# Fitting a nanobody to an FeS cluster biogenesis protein

The binder covers one face of a glutamate-rich helix on the target, an FeS cluster biogenesis domain-containing protein from Lactobacillaceae, along with a neighbouring strand and nearby loops. It is a 126-residue nanobody that reaches this surface with its three binding loops, CDR1, CDR2 and CDR3.

Target sequence: MKIEVTEQAQAKLEKYVEADKKILLDLDDGFGRYSDEGTCALLTKFRILVLDEGADLSDYSVHLESPIGTIYFKDSAKAFLDDGMSLKVDPKTQLLVFSNTKEIIDKSVNIIDAK

Starting binder: EVQLVESGGGLVQPGGSLRLSCAASGRITIIFLMAWYRQAPGKGRELVAGITRLGRTNYADSVKGRFTISRDNAKNTLYLQMNSLRPEDTAVYYCAASTRLGLGPSRFSEENFAYWGQGTLVTVSS

This is the structural model for those sequences.
């Protein structure tokens, strides 16, 4: 399964990919190993998590093929998957935008270096 | 579309030095990876050295310590400084570029490069 990542979106992730970090496209739903503190499970919010090479990825069994290598996708978010997904950069906000063929899923995807 | 033009090849004696250049032109795009490949007559094409846009390098064992890859991102130009040249370095040298950031540990594999120059001949002979 593939996801488009535009050149501008790739540039935002460049230093992490060069350092061989794991790149996760994470639904921040308040559950799982890397959940953001204070996130409400009723709100749909995505983020890019950057983790070290040896990080536990057991909640991320869906692997997206991309120009930056494998992007690990949160298992609980499988309903958003289709064959036209993309990560792009909004030219006004400079934030990552996650979309599929049906909708813009999240207009403001933050990059979180979880170290 | 990216176009690559190599220059700097020629005839050089063993132990000599040569500096290759590769100028990238065409549609303005982000070039994430650049590499030098070489192909000796009758042999397959092999990686010589690769470099990322942020400056991380990879060298074939056969050239490590003798060759230095570099790039100028403002000019979209790739360089290869070749020192202590040997007859086995004789080959056509190709510039390669990718607008894709990488595919994990094999980012400099030949299949990751969509853009190739026509090559420049380096002959190391007395």
């Amino acid at each position: 399964m593939k996801i488009e990542v535009t050149e501008q979106a790739q540039a935002k992730l460049e230093k992490y990919v060069e350092a061989d970090k794991k790149i996760l496209l994470d639904l921040d739903d308040g559950f799982g190993r890397y959940s953001d503190e204070g996130t409400c499970a009723l709100l749909t919010k995505f983020r890019i998590l950057v983790l070290d090479e040896g990080a536990d990825l057991s909640d991320y069994s869906v692997h997206l093929e991309s120009p930056i290598g494998t992007i690990y996708f949160k298992d609980s978010a499988k309903a958003f998957l289709d064959d036209g997904m993309s990560l792009k950069v909004d030219p006004k906000t400079q934030l990552l935008v996650f979309s599929n063929t049906k909708e813009i899923i999240d207009k403001s995807v933050n990059i979180i270096d979880a170290k | 579309e990216v176009q690559l033009v190599e220059s700097g090849g020629g005839l050089v004696q063993p132990g000599g030095s040569l500096r290759l250049s590769c100028a990238a032109s065409g549609r303005i795009t982000i070039i994430f990876l650049m590499a030098w490949y070489r192909q000796a007559p009758g042999k397959g094409r092999e990686l010589v050295a690769g470099i990322t846009r942020l400056g991380r390098t990879n060298y074939a064992d056969s050239v490590k310590g003798r060759f230095t890859i570099s790039r100028d991102n403002a000019k979209n130009t790739l360089y290869l400084q070749m020192n202590s040249l040997r007859p086995e370095d004789t080959a056509v040298y190709y510039c390669a570029a990718s607008t894709r950031l990488g595919l994990g540990p094999s980012r400099f594999s030949e299949e990751n490069f969509a853009y190739w120059g026509q090559g420049t001949l380096v002959t190391v002979s007395s």

All structures and outcomes here are computed predictions, untested by experiment. Residues are numbered sequentially along each chain, not by an antibody scheme. Each design is built from and compared with the template, meaning the best design so far.

## 1. Arg100 to Met

The binder's Arg100, in CDR3, rests against target Pro67. Is swapping it for Met predicted to enhance affinity, reduce it, or be neutral?

It is neutral in the prediction, so the template keeps Arg. Met rests against the same proline, which suggests that this contact needs no positive charge.

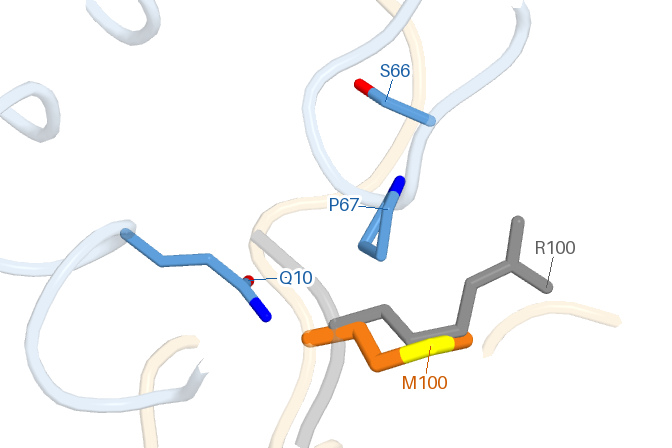
Arg100 to Met, with the old side chain gray, the new one orange, and target Gln10, Ser66 and Pro67 blue. Dashes in these pictures mark polar contacts in a single prediction; the discussion ignores those that don't recur across predictions.

## 2. Leu54 to Tyr

In CDR2, Leu54 lies against Glu14, Lys15 and Glu18 of the target helix. Is the Tyr variant a stronger or weaker binder than the template?

It is predicted to be much weaker and is discarded. The model cannot place it reliably on the target. A broad, rigid ring may fit poorly among these long, charged side chains.

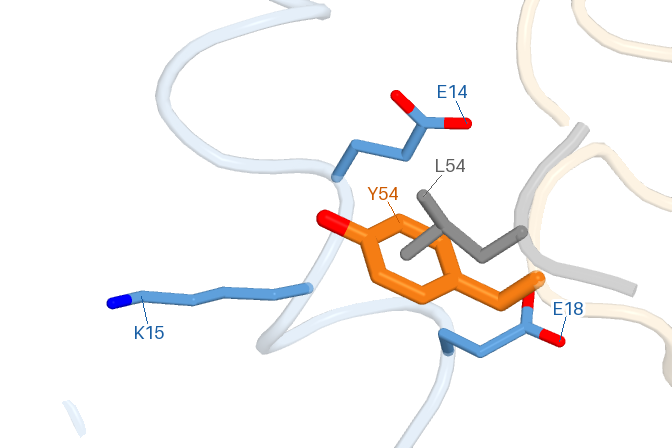
Leu54 to Tyr, beside target Glu14, Lys15 and Glu18.

## 3. Thr29 to Phe, Phe32 to Tyr, Gly102 to Gln

In CDR1, Thr29 grazes target Glu7, and Phe32 covers target Gln10, Ala11 and Glu14. In CDR3, Gly102 shares a backbone hydrogen bond with target Pro67. How do these swaps alter recognition?

Predicted recognition worsens greatly, and the template stands. No dependable binding geometry emerges. The added hydroxyl might crowd the helix, or losing glycine might strain the loop, but the effects cannot be separated.

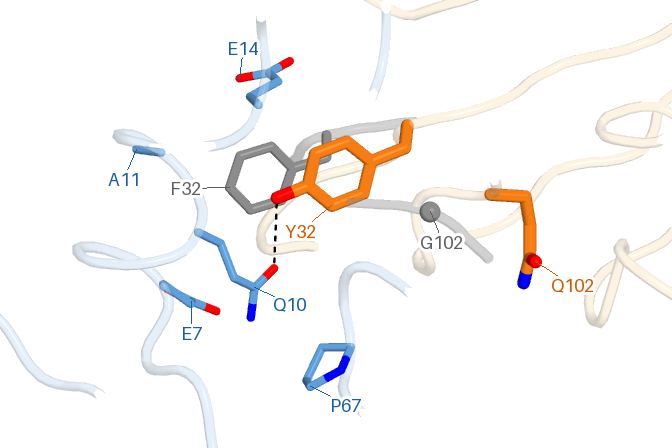
Phe32 to Tyr and Gly102 to Gln, with target Glu7, Gln10, Ala11, Glu14 and Pro67.

## 4. Leu54 to Ile, Thr99 to Lys, Arg107 to Tyr

Binder Leu54 touches target Glu14, Lys15 and Glu18. In CDR3, Thr99 skims target Glu7 and Gln10, while Arg107 forms a salt bridge with target Asp20. Would this variant bind less well than the template?

Yes, it is predicted to bind less well, and the swaps are dropped. Ile54 keeps the same neighbours, and Lys99 gains a salt bridge to target Glu7. Tyr107 trades the Asp20 bridge for contact with target Val17 and Glu18, including a hydrogen bond to the Val17 backbone. Binder Leu103 also reaches target Pro67. These contacts do not readily explain the decline.

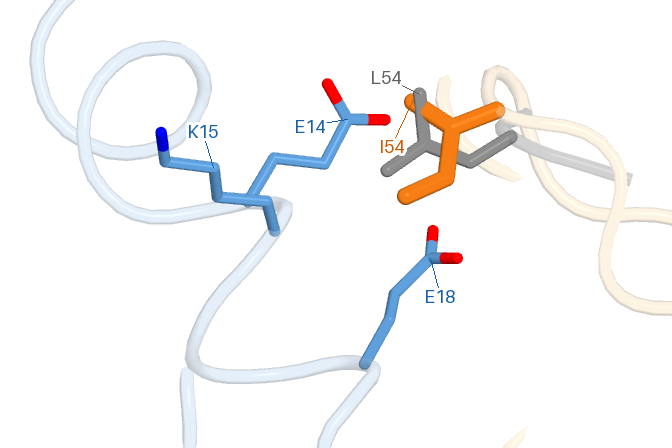
Leu54 to Ile, with target Glu14, Lys15 and Glu18.

## 5. Phe32 to Tyr, Thr52 to Asn, Leu54 to Asn

Binder Phe32 and Leu54 both lean on the target helix, and Thr52, in CDR2, hydrogen-bonds to target Glu18. Do the swaps make the binder less effective?

Yes, predicted binding is far less effective, so none is kept. The modelled complex is too uncertain to read contacts from. Phe32 to Tyr recurs from design 3, which makes it a suspect, though neither design isolates it.

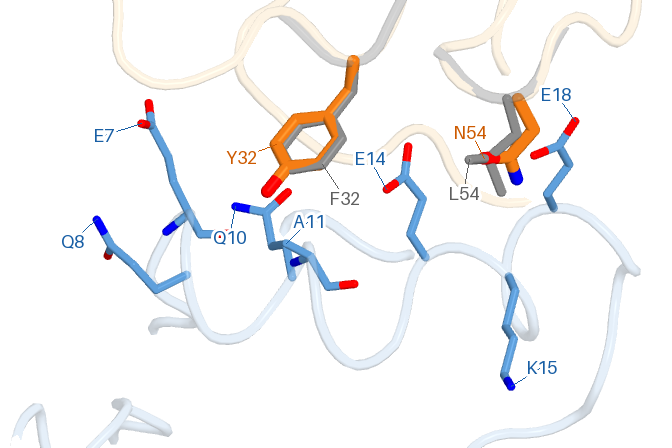
Phe32 to Tyr and Leu54 to Asn, laid onto the earlier design's pose, with target residues including Gln10, Ala11, Glu14 and Glu18.

## 6. Leu54 to Arg, Gly55 to Tyr, Arg107 to His

Binder Leu54 sits against target Glu14, Lys15 and Glu18, and its neighbour Gly55 just reaches that last glutamate. Binder Arg107 pairs with target Asp20. Is this combination affinity-enhancing, affinity-reducing or neutral?

It is predicted to enhance affinity, and all three swaps enter the template. Arg54 keeps leucine's contacts and adds a salt bridge to Glu18. Tyr55 makes no lasting contact, His107 only brushes Glu18, and binder Arg56 stops resting against it. The new charge pair plausibly drives the gain, although Arg54 is not tested alone.

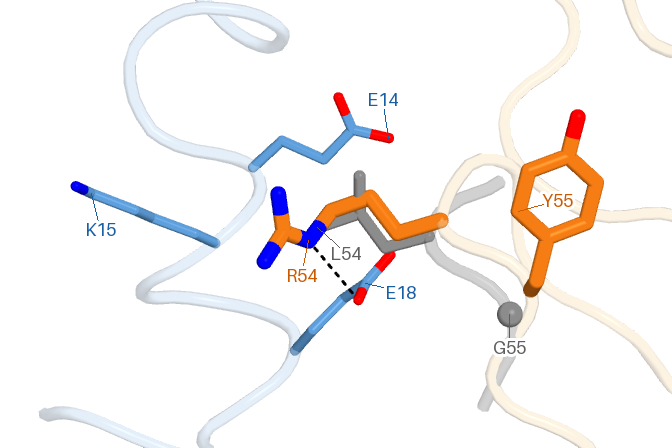
Leu54 to Arg and Gly55 to Tyr, near target Glu14, Lys15 and Glu18.

## 7. Arg53 to Tyr

Arg53, in CDR2, lies along target Glu14 and forms a salt bridge with it. Does Tyr give a stronger or weaker binder?

The prediction is a far weaker one, so Arg53 stays. The variant has no trustworthy placement on the target. A neutral ring cannot replace the charge pairing, which probably helps to anchor this loop.

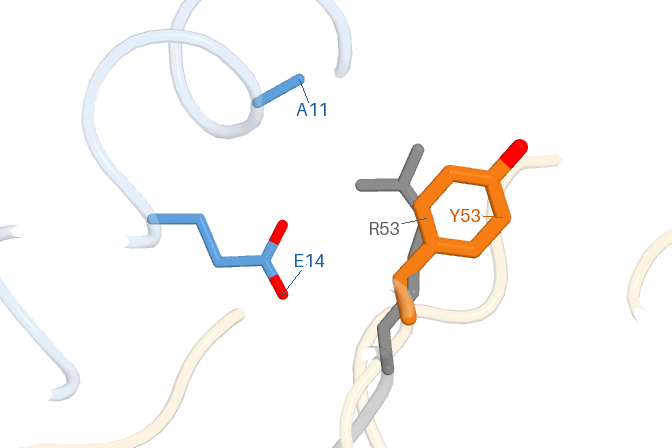
Arg53 to Tyr, beside target Ala11 and Glu14.

## 8. Leu101 to Gln

Leu101, in CDR3, nestles between helix and strand, among target Gln10, Glu14, Val17 and Ile68. Its backbone hydrogen-bonds to target Gln10 and Pro67. How does Gln alter recognition?

Modelled recognition worsens sharply, and Leu remains. The binder's position becomes uncertain. A likely reason is that a polar amide must give up water to sit beside valine and isoleucine side chains, which offer no hydrogen bonds in return.

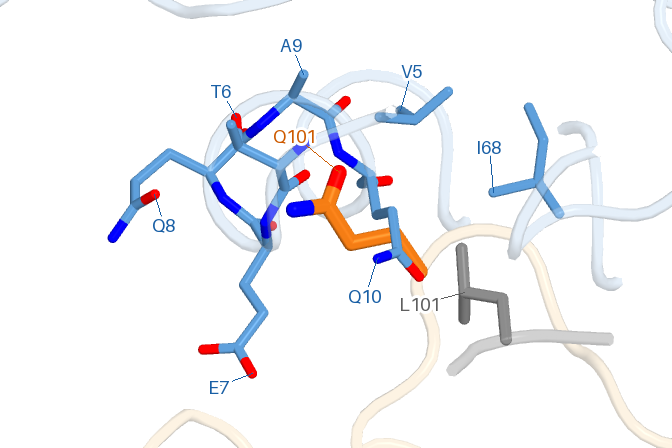
Leu101 to Gln, laid onto the earlier design's pose, with target Val5 through Gln10 and Ile68.

## 9. Phe32 to Thr

The template's Phe32 spreads over target Glu7, Gln10, Ala11 and Glu14. Would the Thr variant bind less well?

Yes, far less well by prediction, and it is set aside. The model finds no convincing arrangement for the pair. The small Ala11 probably leaves a shallow hollow on the helix that a phenyl ring can cover and a short threonine cannot.

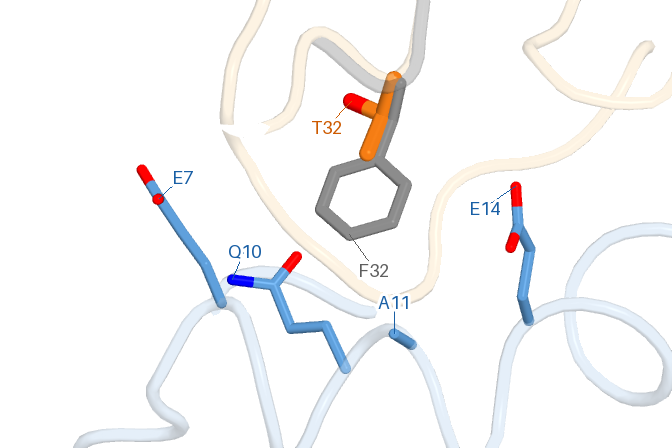
Phe32 to Thr, laid onto the earlier design's pose, with target Glu7, Gln10, Ala11 and Glu14.

## 10. Leu101 to Phe

Binder Leu101 occupies the space lined by target Gln10, Glu14, Val17 and Ile68. Does Phe make the binder less effective?

Yes, it is expected to bind far less effectively, and the template is unchanged. Its contacts cannot be assigned with confidence. Since both Gln and Phe fare badly, the site seems to select for size and shape as well as nonpolar character.

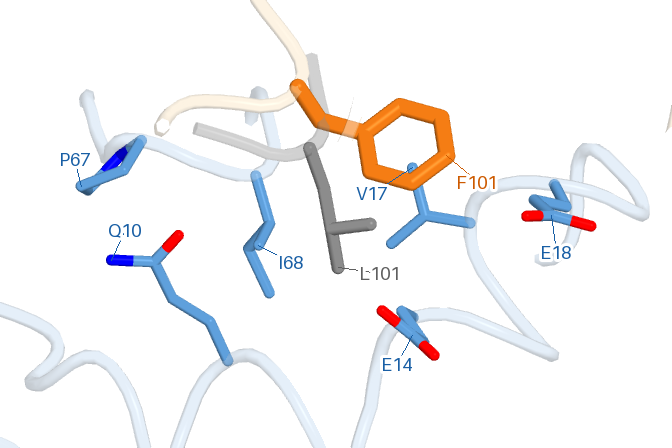
Leu101 to Phe, among target Gln10, Glu14, Val17, Glu18, Pro67 and Ile68.

## 11. Leu103 to Asn

Leu103, in CDR3, leans on Gly69 of the target strand. Does the swap to Asn enhance affinity, reduce it, or leave it level?

It enhances predicted affinity and joins the template. Asn103 hydrogen-bonds to the backbone of Gly69. Glycine offers little for a leucine to grip but leaves its polar backbone accessible, so an amide is plausibly the better partner.

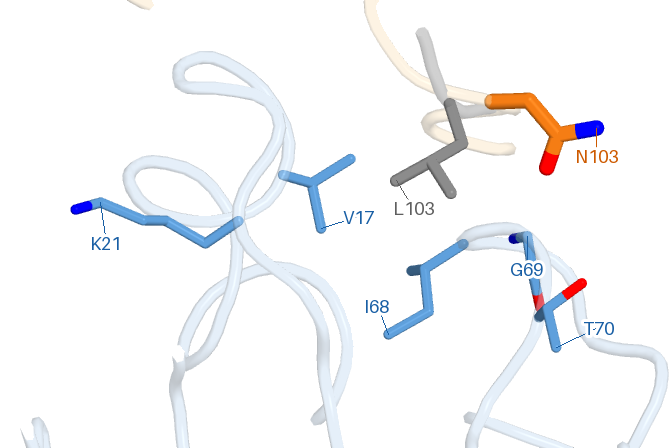
Leu103 to Asn, with target Val17, Lys21, Ile68, Gly69 and Thr70.

## 12. Ile30 to Asn, Arg100 to Leu, Gly102 to Ile

Ile30, in CDR1, touches target Glu7. Binder Arg100 rests on target Pro67, to which binder Gly102 bonds backbone to backbone. Is this variant a stronger or weaker binder?

It is computed to be much weaker and is not carried forward. No reliable complex is predicted. Branched isoleucine may prevent a bend that glycine allows, though either of the other swaps could contribute.

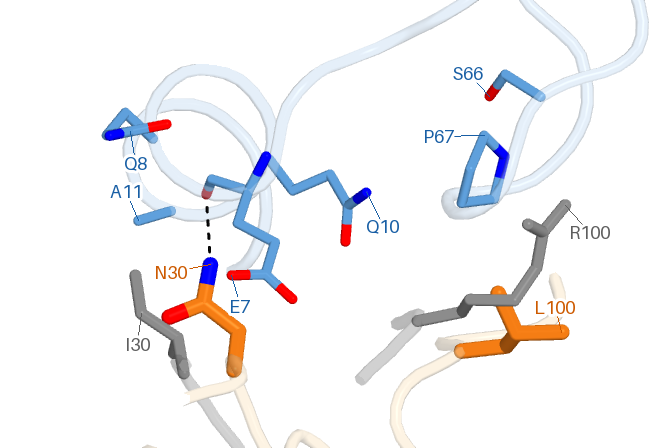
Ile30 to Asn and Arg100 to Leu, with target residues including Glu7, Gln10 and Pro67.

## 13. Arg100 to Met

In the current template, Arg100 still meets target Pro67. How does Met alter recognition in this setting?

Predicted recognition is essentially unchanged, and Arg stays. Met again preserves the contact, consistent with the proline ring needing only a nonpolar stretch of side chain, which both residues supply.

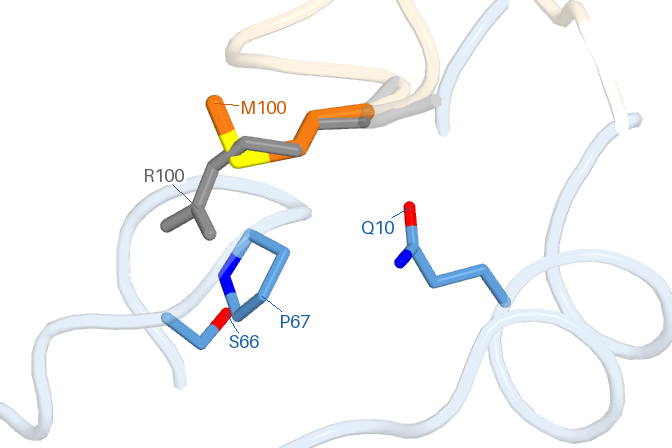
Arg100 to Met, near target Gln10, Ser66 and Pro67.

## 14. His107 to Pro

His107, in CDR3, now has no consistent contact with the target. Would the Pro variant bind less well?

No, it is predicted to bind about as well, and the template retains His. Proline likewise finds no steady partner. This position seems peripheral enough to tolerate even a restricted backbone.

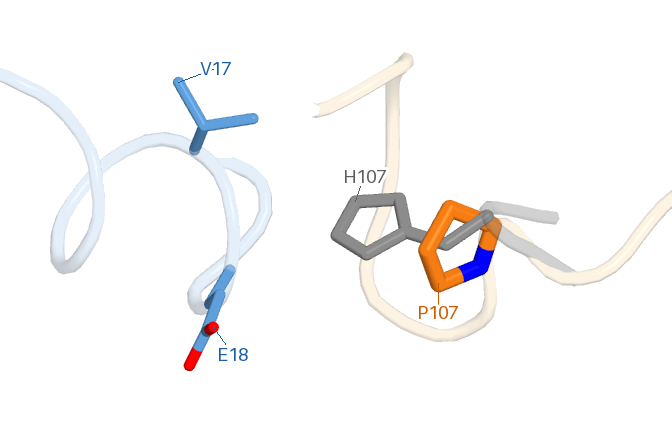
His107 to Pro, with target Val17 and Glu18.

## 15. Arg54 to Gln, Leu101 to Phe, Gly102 to Val

Binder Arg54 forms a salt bridge with target Glu18. In CDR3, Leu101 sits between the target's helix and strand, and Gly102 bonds to the target's Pro67 backbone. Do these swaps make the binder less effective?

Yes, modelled binding is far poorer, and all are dropped. The model cannot say where this variant sits. Leu101 to Phe is damaging alone in design 10 and could account for the result, so the cost of the other swaps is unknown.

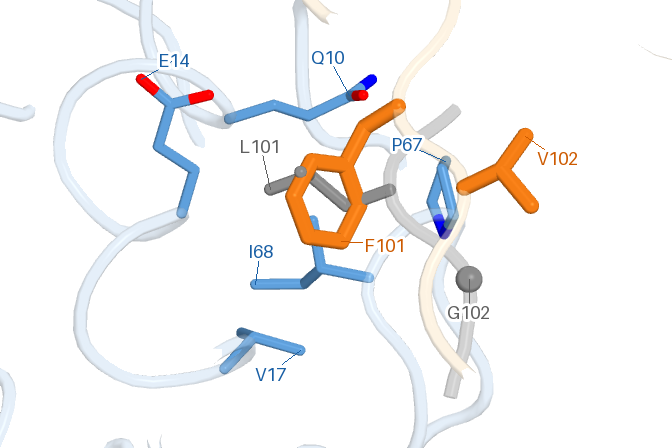
Leu101 to Phe and Gly102 to Val, with target Gln10, Glu14, Val17, Pro67 and Ile68.

## 16. Gly104 to Ser

Gly104, in CDR3, makes only glancing contact with target Val17 and Asp20. Is Ser affinity-enhancing, affinity-reducing or neutral?

It is affinity-enhancing in the prediction and is kept. Ser104 hydrogen-bonds to Asp20. Binder Pro105 also settles against target Val17, and binder Ser106 gains a hydrogen bond to the target's Glu18 backbone. The small hydroxyl may tether this stretch of loop, helping its neighbours engage.

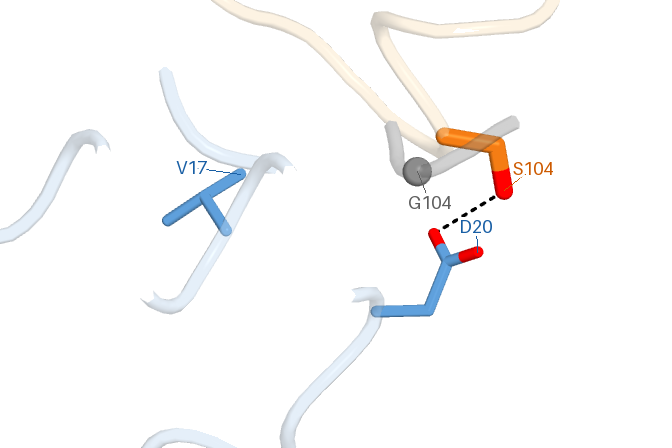
Gly104 to Ser, beside target Val17 and Asp20.

## What this target wants from a binder

Design 16 is the best overall, with a confidently modelled interface and far better predicted binding than the start. It carries Leu54 to Arg, Gly55 to Tyr, Leu103 to Asn, Gly104 to Ser and Arg107 to His.

Final binder: EVQLVESGGGLVQPGGSLRLSCAASGRITIIFLMAWYRQAPGKGRELVAGITRRYRTNYADSVKGRFTISRDNAKNTLYLQMNSLRPEDTAVYYCAASTRLGNSPSHFSEENFAYWGQGTLVTVSS

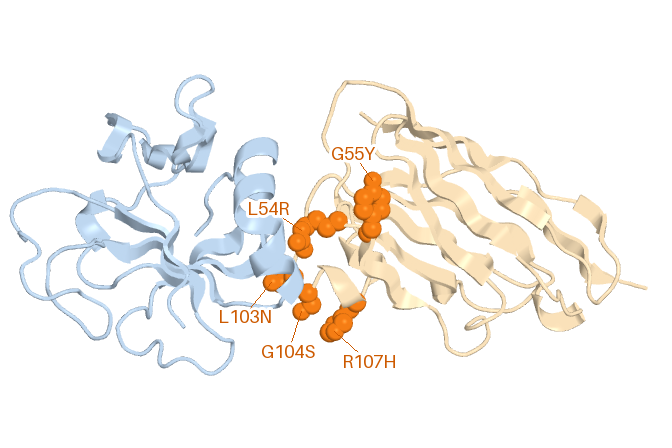
The final complex, with the target pale blue, the binder pale orange, and side chains that differ from the start as orange spheres.

The predictions favor a closely fitted nonpolar centre on the binder, with Phe32 over the helix and Leu101 between helix and strand. They also favor positive or hydrogen-bonding partners for the target's acids: Arg53 for target Glu14, Thr52 and Arg54 for target Glu18, and Ser104 for target Asp20. Binder Ile30 and Gly102 hold target Glu7 and Pro67 respectively, while binder Pro105 and Ser106 cover the end of the helix.

Asn is preferred to Leu at binder position 103, although its hydrogen bond to target Gly69 is not among the final design's contacts. There is more freedom at position 100, which accepts Met, and at 107, which accepts Pro.

The predictions argue against Thr at 32, Tyr at 53 or 54, and a polar or aromatic replacement for Leu101. Keeping Gly102 is also prudent, since every design that replaces it fares far worse, though always alongside other swaps.